Antibody Fv variants against a Carnobacterium DUF3006 domain-containing protein

The target, a DUF3006 domain-containing protein from Carnobacterium, has the sequence: MKVVLEEIENSIARLIPDDGQSPMYVLENELPKELQVGDVLELTYQRIDGKLIKSIQRLENEKEGRLKKMKEKRKALLNRTKK

The starting Fv has the sequence: VH: QVQLVQSGAEVKKPGASVKVSCKASGYNIADYGMNWMRQAPGQGLEWMGWIDKGKDKITYADKFQGRVTFTLDTSISTAYMELSRLRSDDTAVYYCARDLYRGFPLLPAYWGQGTLVTVSS VL: DVVMTQSPLSLPVTLGQPASISCRSSQSLLNSDGLSLLHWYLQKPGQSPQLLIYLVSHRASGVPDRFSGSGSGTDFTLKISRVEAEDVGVYYCMQGLGYTATFGQGTKLEIK

Predicted complex (target, then binder):
């Protein structure tokens, strides 16, 4: 699932799921290196032999793509209200 | 800096109630969970429960269910624990403790100084 | 209820020697996020408890690196590499799984 890195404090990271689920928490050392607040991550869980395996990967272009889409939506809304 | 300052020692008779206050500074009390613990003389730590206003959630340990109430007054940054129908075995030091990280439950990290409650006839 | 069992309950140690405290839970402390919700506290004589180690192995702010935590599932260990006089007190493990918490019985560390 896709999540956004919201905050890191006391070696705990707070991740916000796209689908409106409750915040999720991971350890800072489980994150890819050189992350910034607002980075988009792919978080997956797999249960293998009764063990929970967590994979966290940065989605390099997703943050910029989302910002571009939000900017385009705002611009379109503004043009409609002027008419 | 985070600081929790509790109300002073209390002496109560069996059957009475006690309300311990825990005044928070250095953070917004609504953003973090608050734990309550007690410790009878010479005994170990006992968790009584937890309140998190941001989650709109309160949990009482089963042993105290029906006798303990946790409240917050955000306007004065103060948490309260009220224990009713006191018995002599409720004699203990009572502690409040804030969770380490906002929204992350049950990790008491910043502790008040403790409040001695003595219940005797 | 999750039962937390510490051993030993009394731990006399010679200054400068290592110490080890075991904590066992009646069920796994792994939460849905993949975190093990096991924490360690020290209560020095006459003081409030203080957080030492959280989430099994993370030292709280100001805790010396001679303290370390390890473990998984139901078995957890706190180690002190070289005991100092200031380490005297009672050590507690605590589980925070779900919305209920449980402390272990405590381990009293004393200098011989």
């Amino acid at each position: 699932m896709k999540v956004v890195l919201e905050e890191i404090e006391n070696s705990i990271a707070r991740l916000i799921p796209d689908d409106g689920q409750s915040p999720m928490y991971v350890l800072e050392n489980e994150l890819p290196k050189e992350l910034q607040v607002g980075d988009v991550l792919e978080l997956t869980y797999q249960r293998i032999d009764g063990k929970l395996i967590k994979s966290i990967q940065r989605l390099e272009n997703e943050k910029e793509g989302r910002l571009k889409k939000m900017k385009e939506k705002r611009k379109a809304l503004l043009n409609r209200t002027k008419k | 800096q985070v600081q929790l300052v509790q109300s002073g020692a209390e002496v109560k008779k069996p059957g009475a109630s006690v309300k311990v206050s825990c005044k928070a500074s250095g953070y917004n009390i609504a953003d973090y969970g608050m734990n309550w613990m007690r410790q009878a003389p010479g005994q170990g730590l006992e968790w009584m429960g937890w309140i998190d206003k941001g989650k709109d959630k309160i949990t009482y340990a089963d042993k105290f269910q029906g006798r303990v109430t946790f409240t917050l007054d955000t306007s004065i940054s103060t948490a309260y624990m009220e224990l009713s129908r006191l018995r002599s075995d409720d004699t203990a030091v009572y502690y409040c403790a804030r969770d380490l990280y906002r929204g992350f439950p049950l990790l008491p990290a910043y502790w008040g100084q403790g409040t001695l409650v003595t219940v005797s006839s | 209820d999750v039962v937390m069992t510490q051993s030993p309950l009394s731990l006399p140690v010679t200054l400068g020697q290592p110490a080890s405290i075991s904590c066992r839970s009646s069920q796994s402390l792994l939460n849905s996020d993949g975190l093990s919700l096991l924490h360690w506290y020290l209560q020095k004589p006459g003081q409030s408890p203080q957080l030492l180690i959280y989430l099994v192995s993370h030292r709280a702010s100001g805790v010396p690196d001679r303290f370390s935590g390890s473990g998984s599932g139901t078995d957890f260990t706190l180690k002190i590499s070289r005991v100092e006089a200031e380490d005297v007190g009672v050590y507690y493990c605590m589980q925070g799984l779900g919305y209920t918490a449980t402390f272990g019985q405590g381990t009293k560390l004393e200098i011989k």

Antibody residues carry the prefix H: (heavy chain) or L: (light chain) and are numbered sequentially along each chain; target residues have no prefix. All structures and outcomes come from computational prediction, with nothing measured in the laboratory.

The site centers on the target strands bearing Glu6, Glu7, Glu9, Ile12, Arg14 and Met24 to Leu27, together with the loop residue Asn10. In the starting design, CDR-H3 reaches Asn10, Ile12 and Tyr25, and its H:Arg102 forms salt bridges with Glu6 and Glu7. CDR-L1 meets Met24, Tyr25, Leu27, Tyr45 and Lys54, while CDR-L2 lies against Ile12 and Leu27.

1. With L:D33N/L:L35I in place, predicted binding is far weaker than for the starting design, which remains the running best. In CDR-L1, L:Asp33 originally hydrogen-bonds to the Tyr25 backbone, and L:Leu35 rests against Tyr25 and Leu27. The variant cannot be placed reliably, so its contacts are unknown, and neither mutation can be blamed alone.

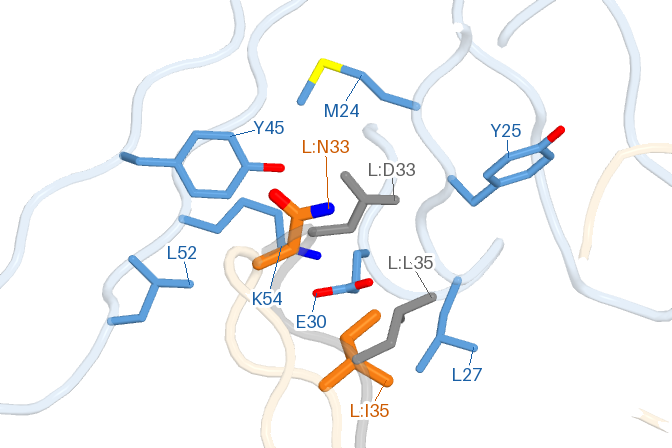
L:D33N/L:L35I is overlaid on the earlier pose near Met24, Tyr25 and Leu27, with old side chains gray, new ones orange and target residues blue. Here and below, any dashes link polar atoms that lie close in one sampled model; the text goes by what most predictions agree on, which may be fewer bonds.

2. Under L:D33S, predicted affinity goes down, and the mutation is not kept. No dependable pose emerges. Serine is shorter than aspartate and uncharged, so it plausibly fails to reproduce the hydrogen bond to the Tyr25 backbone and the packing against Met24 and Tyr25.

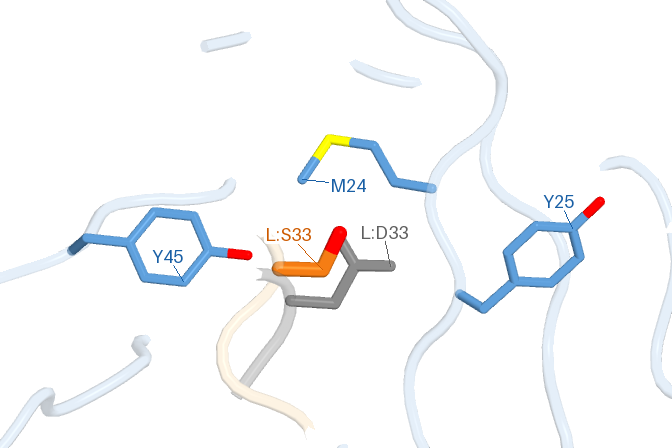
L:D33S is shown with Met24, Tyr25 and Tyr45.

3. Modeling suggests that, upon L:L35I/L:H58N, the binder loses much of its affinity, and the starting design stands. Both original residues touch Leu27, but the new arrangement is uncertain. L:L35I is shared with variant 1, suggesting that a side chain branching close to the backbone fits poorly here, although neither variant isolates it.

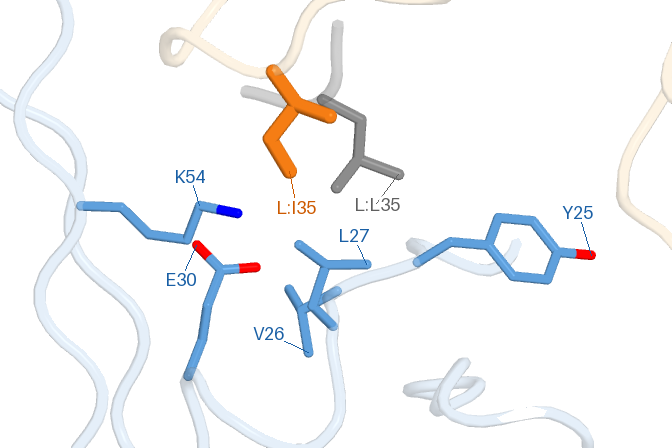
L:L35I is overlaid on the earlier pose beside Tyr25, Val26 and Leu27.

4. The H:L100F/L:G34L variant is assessed next, and its predicted binding is stronger than that of the running best. In CDR-H3, H:Phe100 keeps the leucine's contact with Asn10, adds a backbone hydrogen bond to it and reaches Ile12. In CDR-L1, where glycine only grazes Leu52 and Lys54, L:Leu34 settles against Tyr45, Leu52, Ile53 and Lys54. Either mutation could help by burying more nonpolar surface, and both are carried forward.

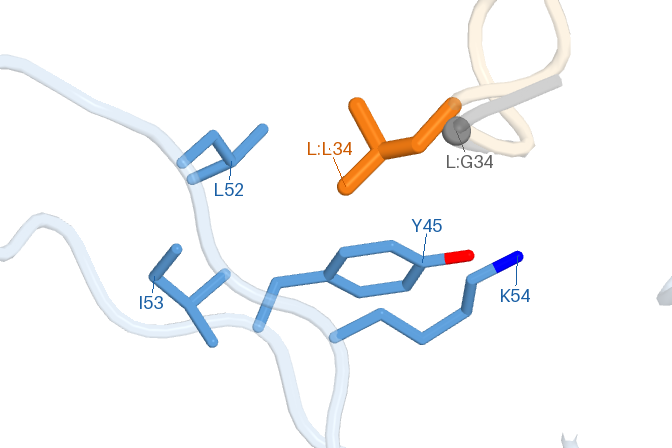
L:G34L is shown with Tyr45, Leu52, Ile53 and Lys54.

5. With H:Y101W/L:L55Y in place, modeled binding is far weaker than for the running best, and both are dropped. H:Tyr101 hydrogen-bonds to the backbone of Glu7, Ile12 and Arg14, while L:Leu55 in CDR-L2 covers Ile12 and Leu27. Two larger side chains may crowd the space around Ile12, but there is no trustworthy pose to confirm this.

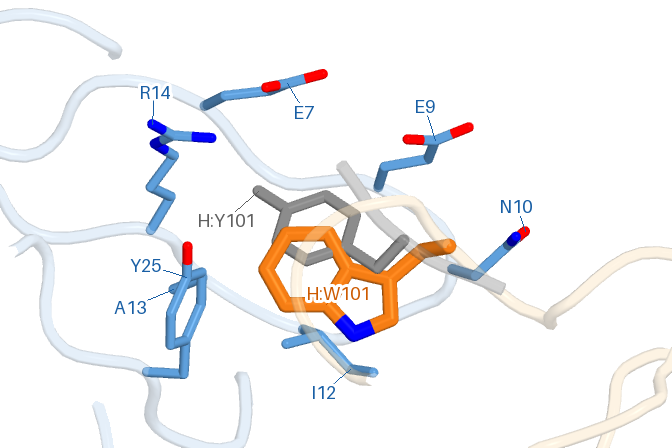
H:Y101W is shown with Glu7, Glu9, Ile12, Arg14 and Tyr25.

6. Under H:K53L/H:F100L, computed affinity holds steady, leaving the running best unchanged. Position H:53 in CDR-H2 makes no lasting contact with either side chain. Leucine at H:100 still touches Asn10 but gives up the backbone hydrogen bond and the Ile12 contact, which therefore appear dispensable in this background.

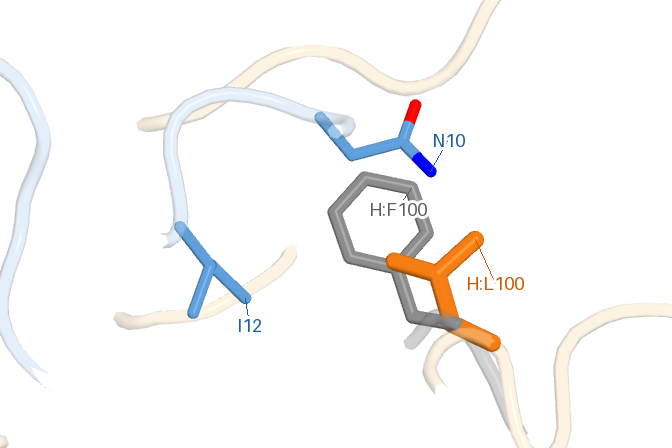
H:F100L is shown with Asn10 and Ile12.

7. Modeling suggests that, upon H:Y110L, the binder retains its affinity; the mutation is not kept. H:Tyr110 in CDR-H3 only brushes Asn10, and leucine makes no consistent contact. Hydrogen bonds from H:Tyr32 to Glu9 and from the H:Phe100 backbone to Asn10 also disappear, at no evident cost.

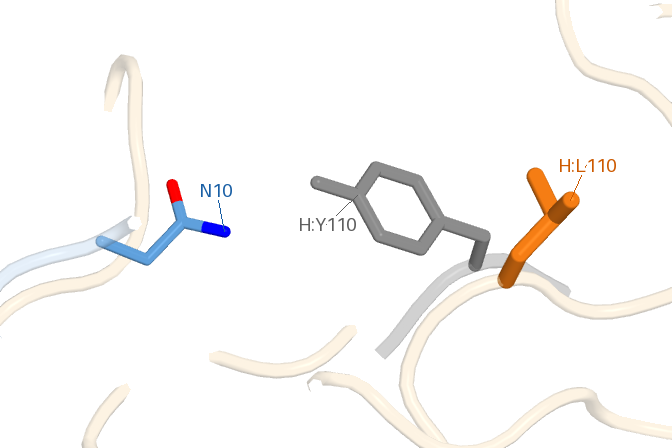
H:Y110L is shown with Asn10.

8. For the L:Y54A/L:H58N variant, predicted binding is stronger than that of the running best. The framework residue L:Tyr54 hydrogen-bonds to the Asn10 backbone and touches Ile12, whereas alanine does neither. In CDR-L2, L:Asn58 now bonds to that backbone in place of the histidine's contact with Leu27, and H:Tyr32 gains packing against Glu9. A small amide may satisfy the Asn10 loop with less bulk than tyrosine, though the two effects cannot be separated. Both mutations are carried forward.

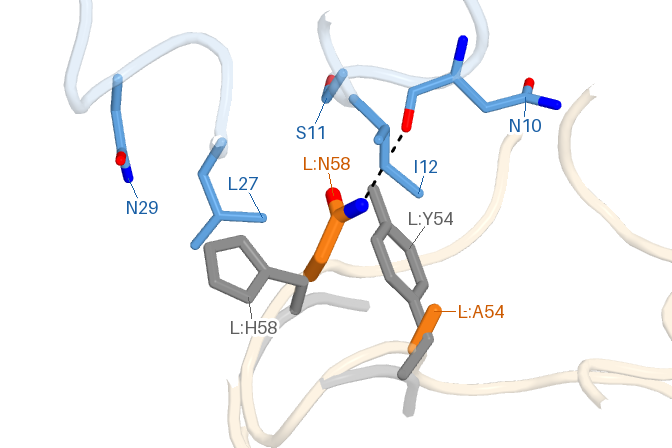
L:Y54A/L:H58N is shown with Asn10, Ser11, Ile12 and Leu27.

9. With H:Y101V in place, modeled binding is stronger than for the running best. Valine gives up the tyrosine's hydrogen bonds to the backbone of Glu7, Ile12 and Arg14, and touches only Glu9 and Ile12. Its neighbor H:Arg102, however, gains a backbone hydrogen bond to Tyr25. The smaller side chain may let CDR-H3 sit better against the target strands, outweighing the lost contacts. This variant becomes the running best.

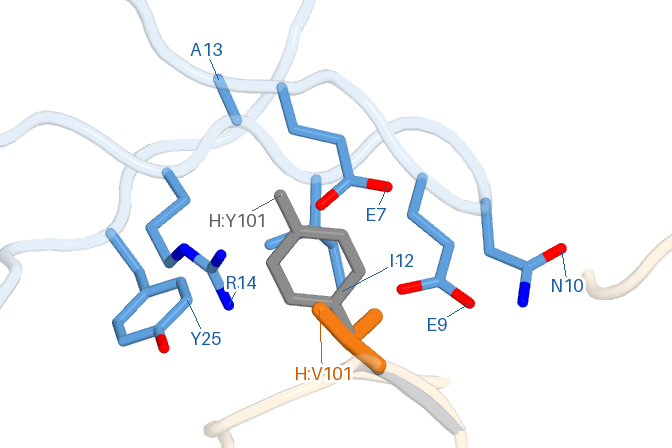
H:Y101V is shown with Glu7, Glu9, Ile12, Arg14 and Tyr25.

10. Under H:V101Y/L:D33S, predicted affinity goes down sharply, and neither mutation is kept. Tyrosine regains its bonds to the target backbone, but the salt bridge from H:Arg98 to Glu9 and the hydrogen bond from H:Tyr110 to Asn10 are lost. L:Ser33 retains only a backbone hydrogen bond to Lys54, releasing Met24 and Tyr25. Variants 2 and 9 suggest that both mutations contribute.

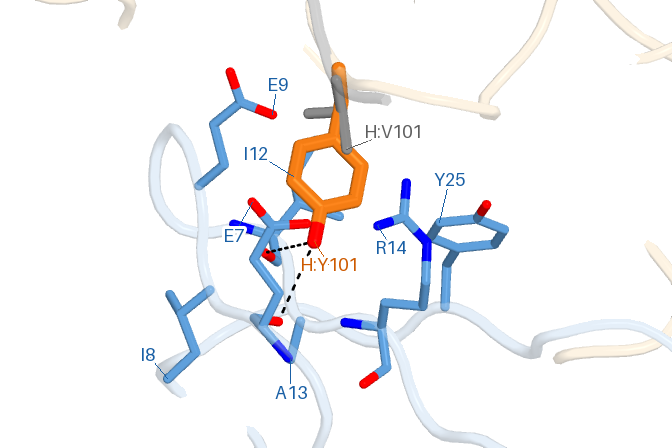
H:V101Y is shown with Glu7, Glu9, Ile12, Arg14 and Tyr25.

11. Modeling suggests that, upon H:F100S/L:L55I, the binder keeps about the same affinity, so the running best stands. H:Ser100 preserves the backbone hydrogen bond to Asn10 and exchanges aromatic packing for a side-chain hydrogen bond to that residue. L:Ile55 covers Ile12 and Leu27 as leucine does, while L:Asn58 loses its bond to Asn10. The gains and losses may roughly cancel.

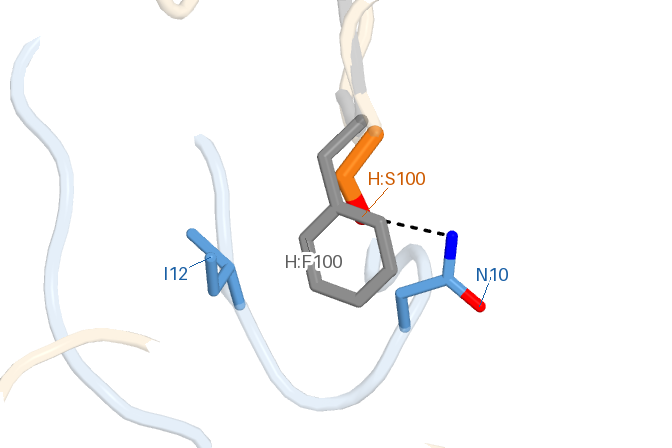
H:F100S is shown with Asn10 and Ile12.

12. The L:S36T variant has computed binding on par with that of the running best and is not carried forward. Neither serine nor threonine at this CDR-L1 position engages the target steadily, so the added methyl group probably has little to act on.

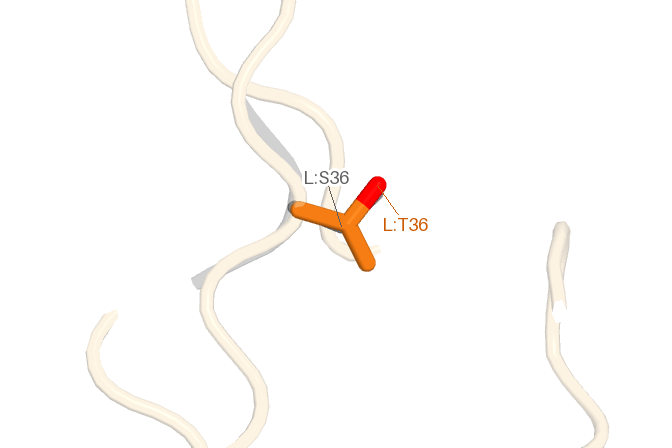
L:S36T is shown with no target residue close enough to draw.

13. With H:Y110H in place, predicted binding is about the same as for the running best, which is retained. In this background H:Tyr110 hydrogen-bonds to Asn10, and histidine makes no stable contact. As in variant 7, the position appears peripheral.

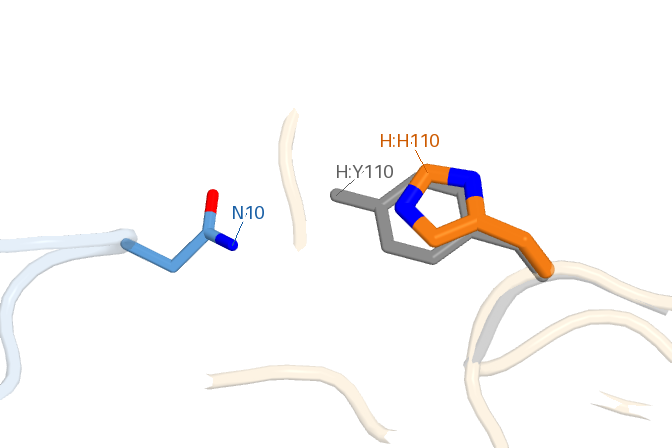
H:Y110H is shown with Asn10.

14. Under H:F100Q/H:F104W, modeled affinity falls steeply, and the pair is dropped. H:Gln100 stays on Asn10 but leaves Ile12, while H:Trp104 touches Ile12 as well as the phenylalanine's partner, Tyr25. H:Val101 loses Glu9, and L:Leu35 gains Leu27. Since H:100 tolerates leucine and serine, the bulky indole disturbing CDR-H3 is a plausible cause, but it is not tested alone.

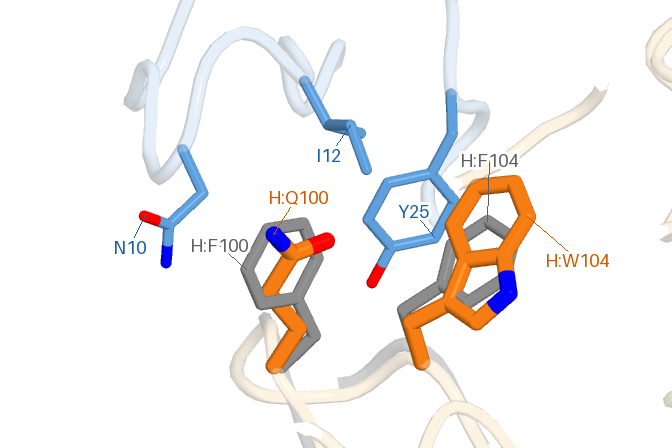
H:F100Q/H:F104W is shown with Asn10, Ile12 and Tyr25.

15. Modeling suggests that, upon L:D33E/L:L35H, the binder retains its affinity, and the running best is unchanged. L:Glu33 keeps Met24 and Lys54 but loses Tyr25. L:His35 also leaves Tyr25, instead lying against Val26, Leu27 and Glu30 and hydrogen-bonding to Glu30 and Lys54. L:Ser32 adds a backbone hydrogen bond to Tyr45, and L:Asn58 reaches Leu27. These new contacts may compensate for those lost at Tyr25.

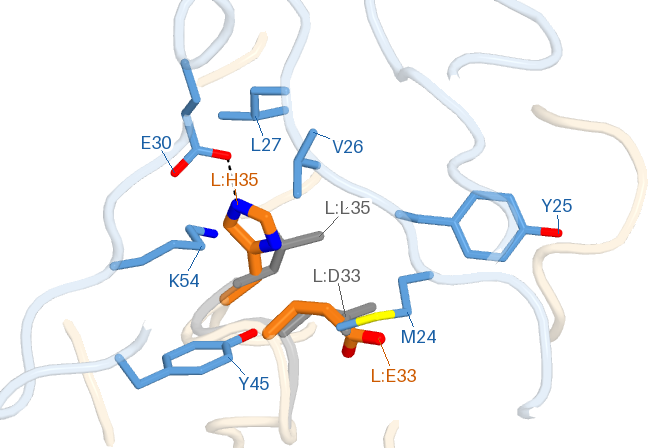
L:D33E/L:L35H is shown with Met24, Tyr25, Leu27, Glu30 and Lys54.

16. For the H:F104T variant, predicted binding is weaker than that of the running best, so phenylalanine stays. Threonine loses the contact with Tyr25, and H:Arg102 loses its backbone hydrogen bonds to Arg14 and Tyr25, although L:Asn58 gains Leu27. The phenyl ring thus appears both to cover Tyr25 and to hold the neighboring backbone in position.

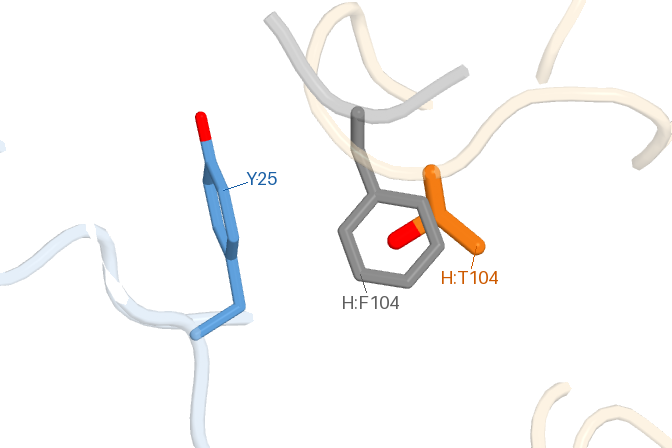
H:F104T is shown with Tyr25.

17. With L:D33N/L:L34G in place, computed binding is about the same as for the running best, and the pair is not adopted. L:Asn33 no longer packs against Tyr25 but keeps the hydrogen bond to its backbone, and adds a backbone hydrogen bond to Tyr45. L:Gly34 merely skims the patch that leucine covers. The contacts do not clearly explain why losing this packing costs so little.

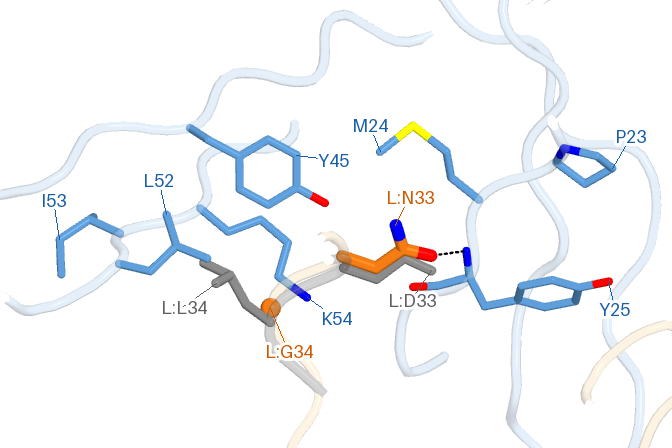
L:D33N/L:L34G is shown with Met24, Tyr25, Tyr45, Leu52 and Lys54.

The best design overall is variant 9, which combines H:L100F/H:Y101V with L:G34L/L:Y54A/L:H58N. It has a confidently modeled interface and is predicted to bind far more strongly than the start. Its sequence is: VH: QVQLVQSGAEVKKPGASVKVSCKASGYNIADYGMNWMRQAPGQGLEWMGWIDKGKDKITYADKFQGRVTFTLDTSISTAYMELSRLRSDDTAVYYCARDFVRGFPLLPAYWGQGTLVTVSS VL: DVVMTQSPLSLPVTLGQPASISCRSSQSLLNSDLLSLLHWYLQKPGQSPQLLIALVSNRASGVPDRFSGSGSGTDFTLKISRVEAEDVGVYYCMQGLGYTATFGQGTKLEIK

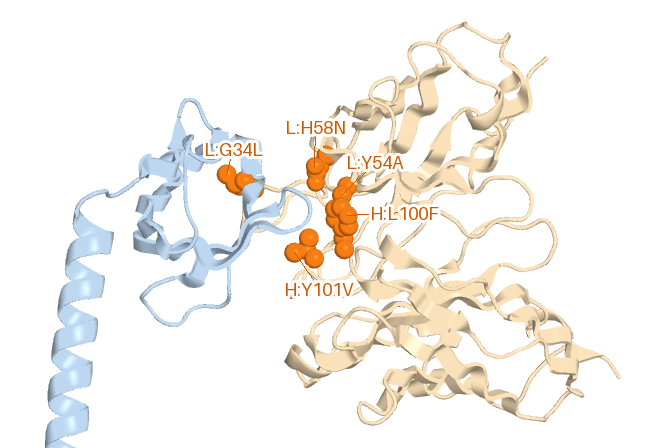
The final complex is shown with the target pale blue, the binder pale orange and side chains that differ from the start as orange spheres.

Against this target, the predictions favor a CDR-H3 whose backbone hydrogen-bonds to Glu9, Asn10, Arg14 and Tyr25 through H:100, H:Arg102 and H:Gly103. The clearest side-chain preferences are compact valine over tyrosine at H:101, against Glu9 and Ile12, and phenylalanine over threonine at H:104, against Tyr25. H:Arg98 and H:Arg102 complement the acidic Glu9 and Glu7, although neither arginine is varied.

On the light chain, the predictions favor a side chain at L:33 that reaches Met24 and can hydrogen-bond to the Tyr25 backbone. Aspartate outperforms serine there, while asparagine and glutamate are tolerated in certain pairs. An aliphatic residue at L:55 suits Ile12 and Leu27, and alanine at L:54 together with asparagine at L:58 suits the Asn10 loop. H:Phe100 and L:Leu34 help as a pair, yet each can be replaced in other combinations with little change, and H:53, H:110 and L:36 accept the substitutions tried.

The predictions argue against serine at L:33, tyrosine at H:101 and threonine at H:104. On the less certain evidence of paired mutations, they also disfavor isoleucine at L:35 and added aromatic bulk around Ile12, whether tryptophan at H:101 or H:104 or tyrosine at L:55.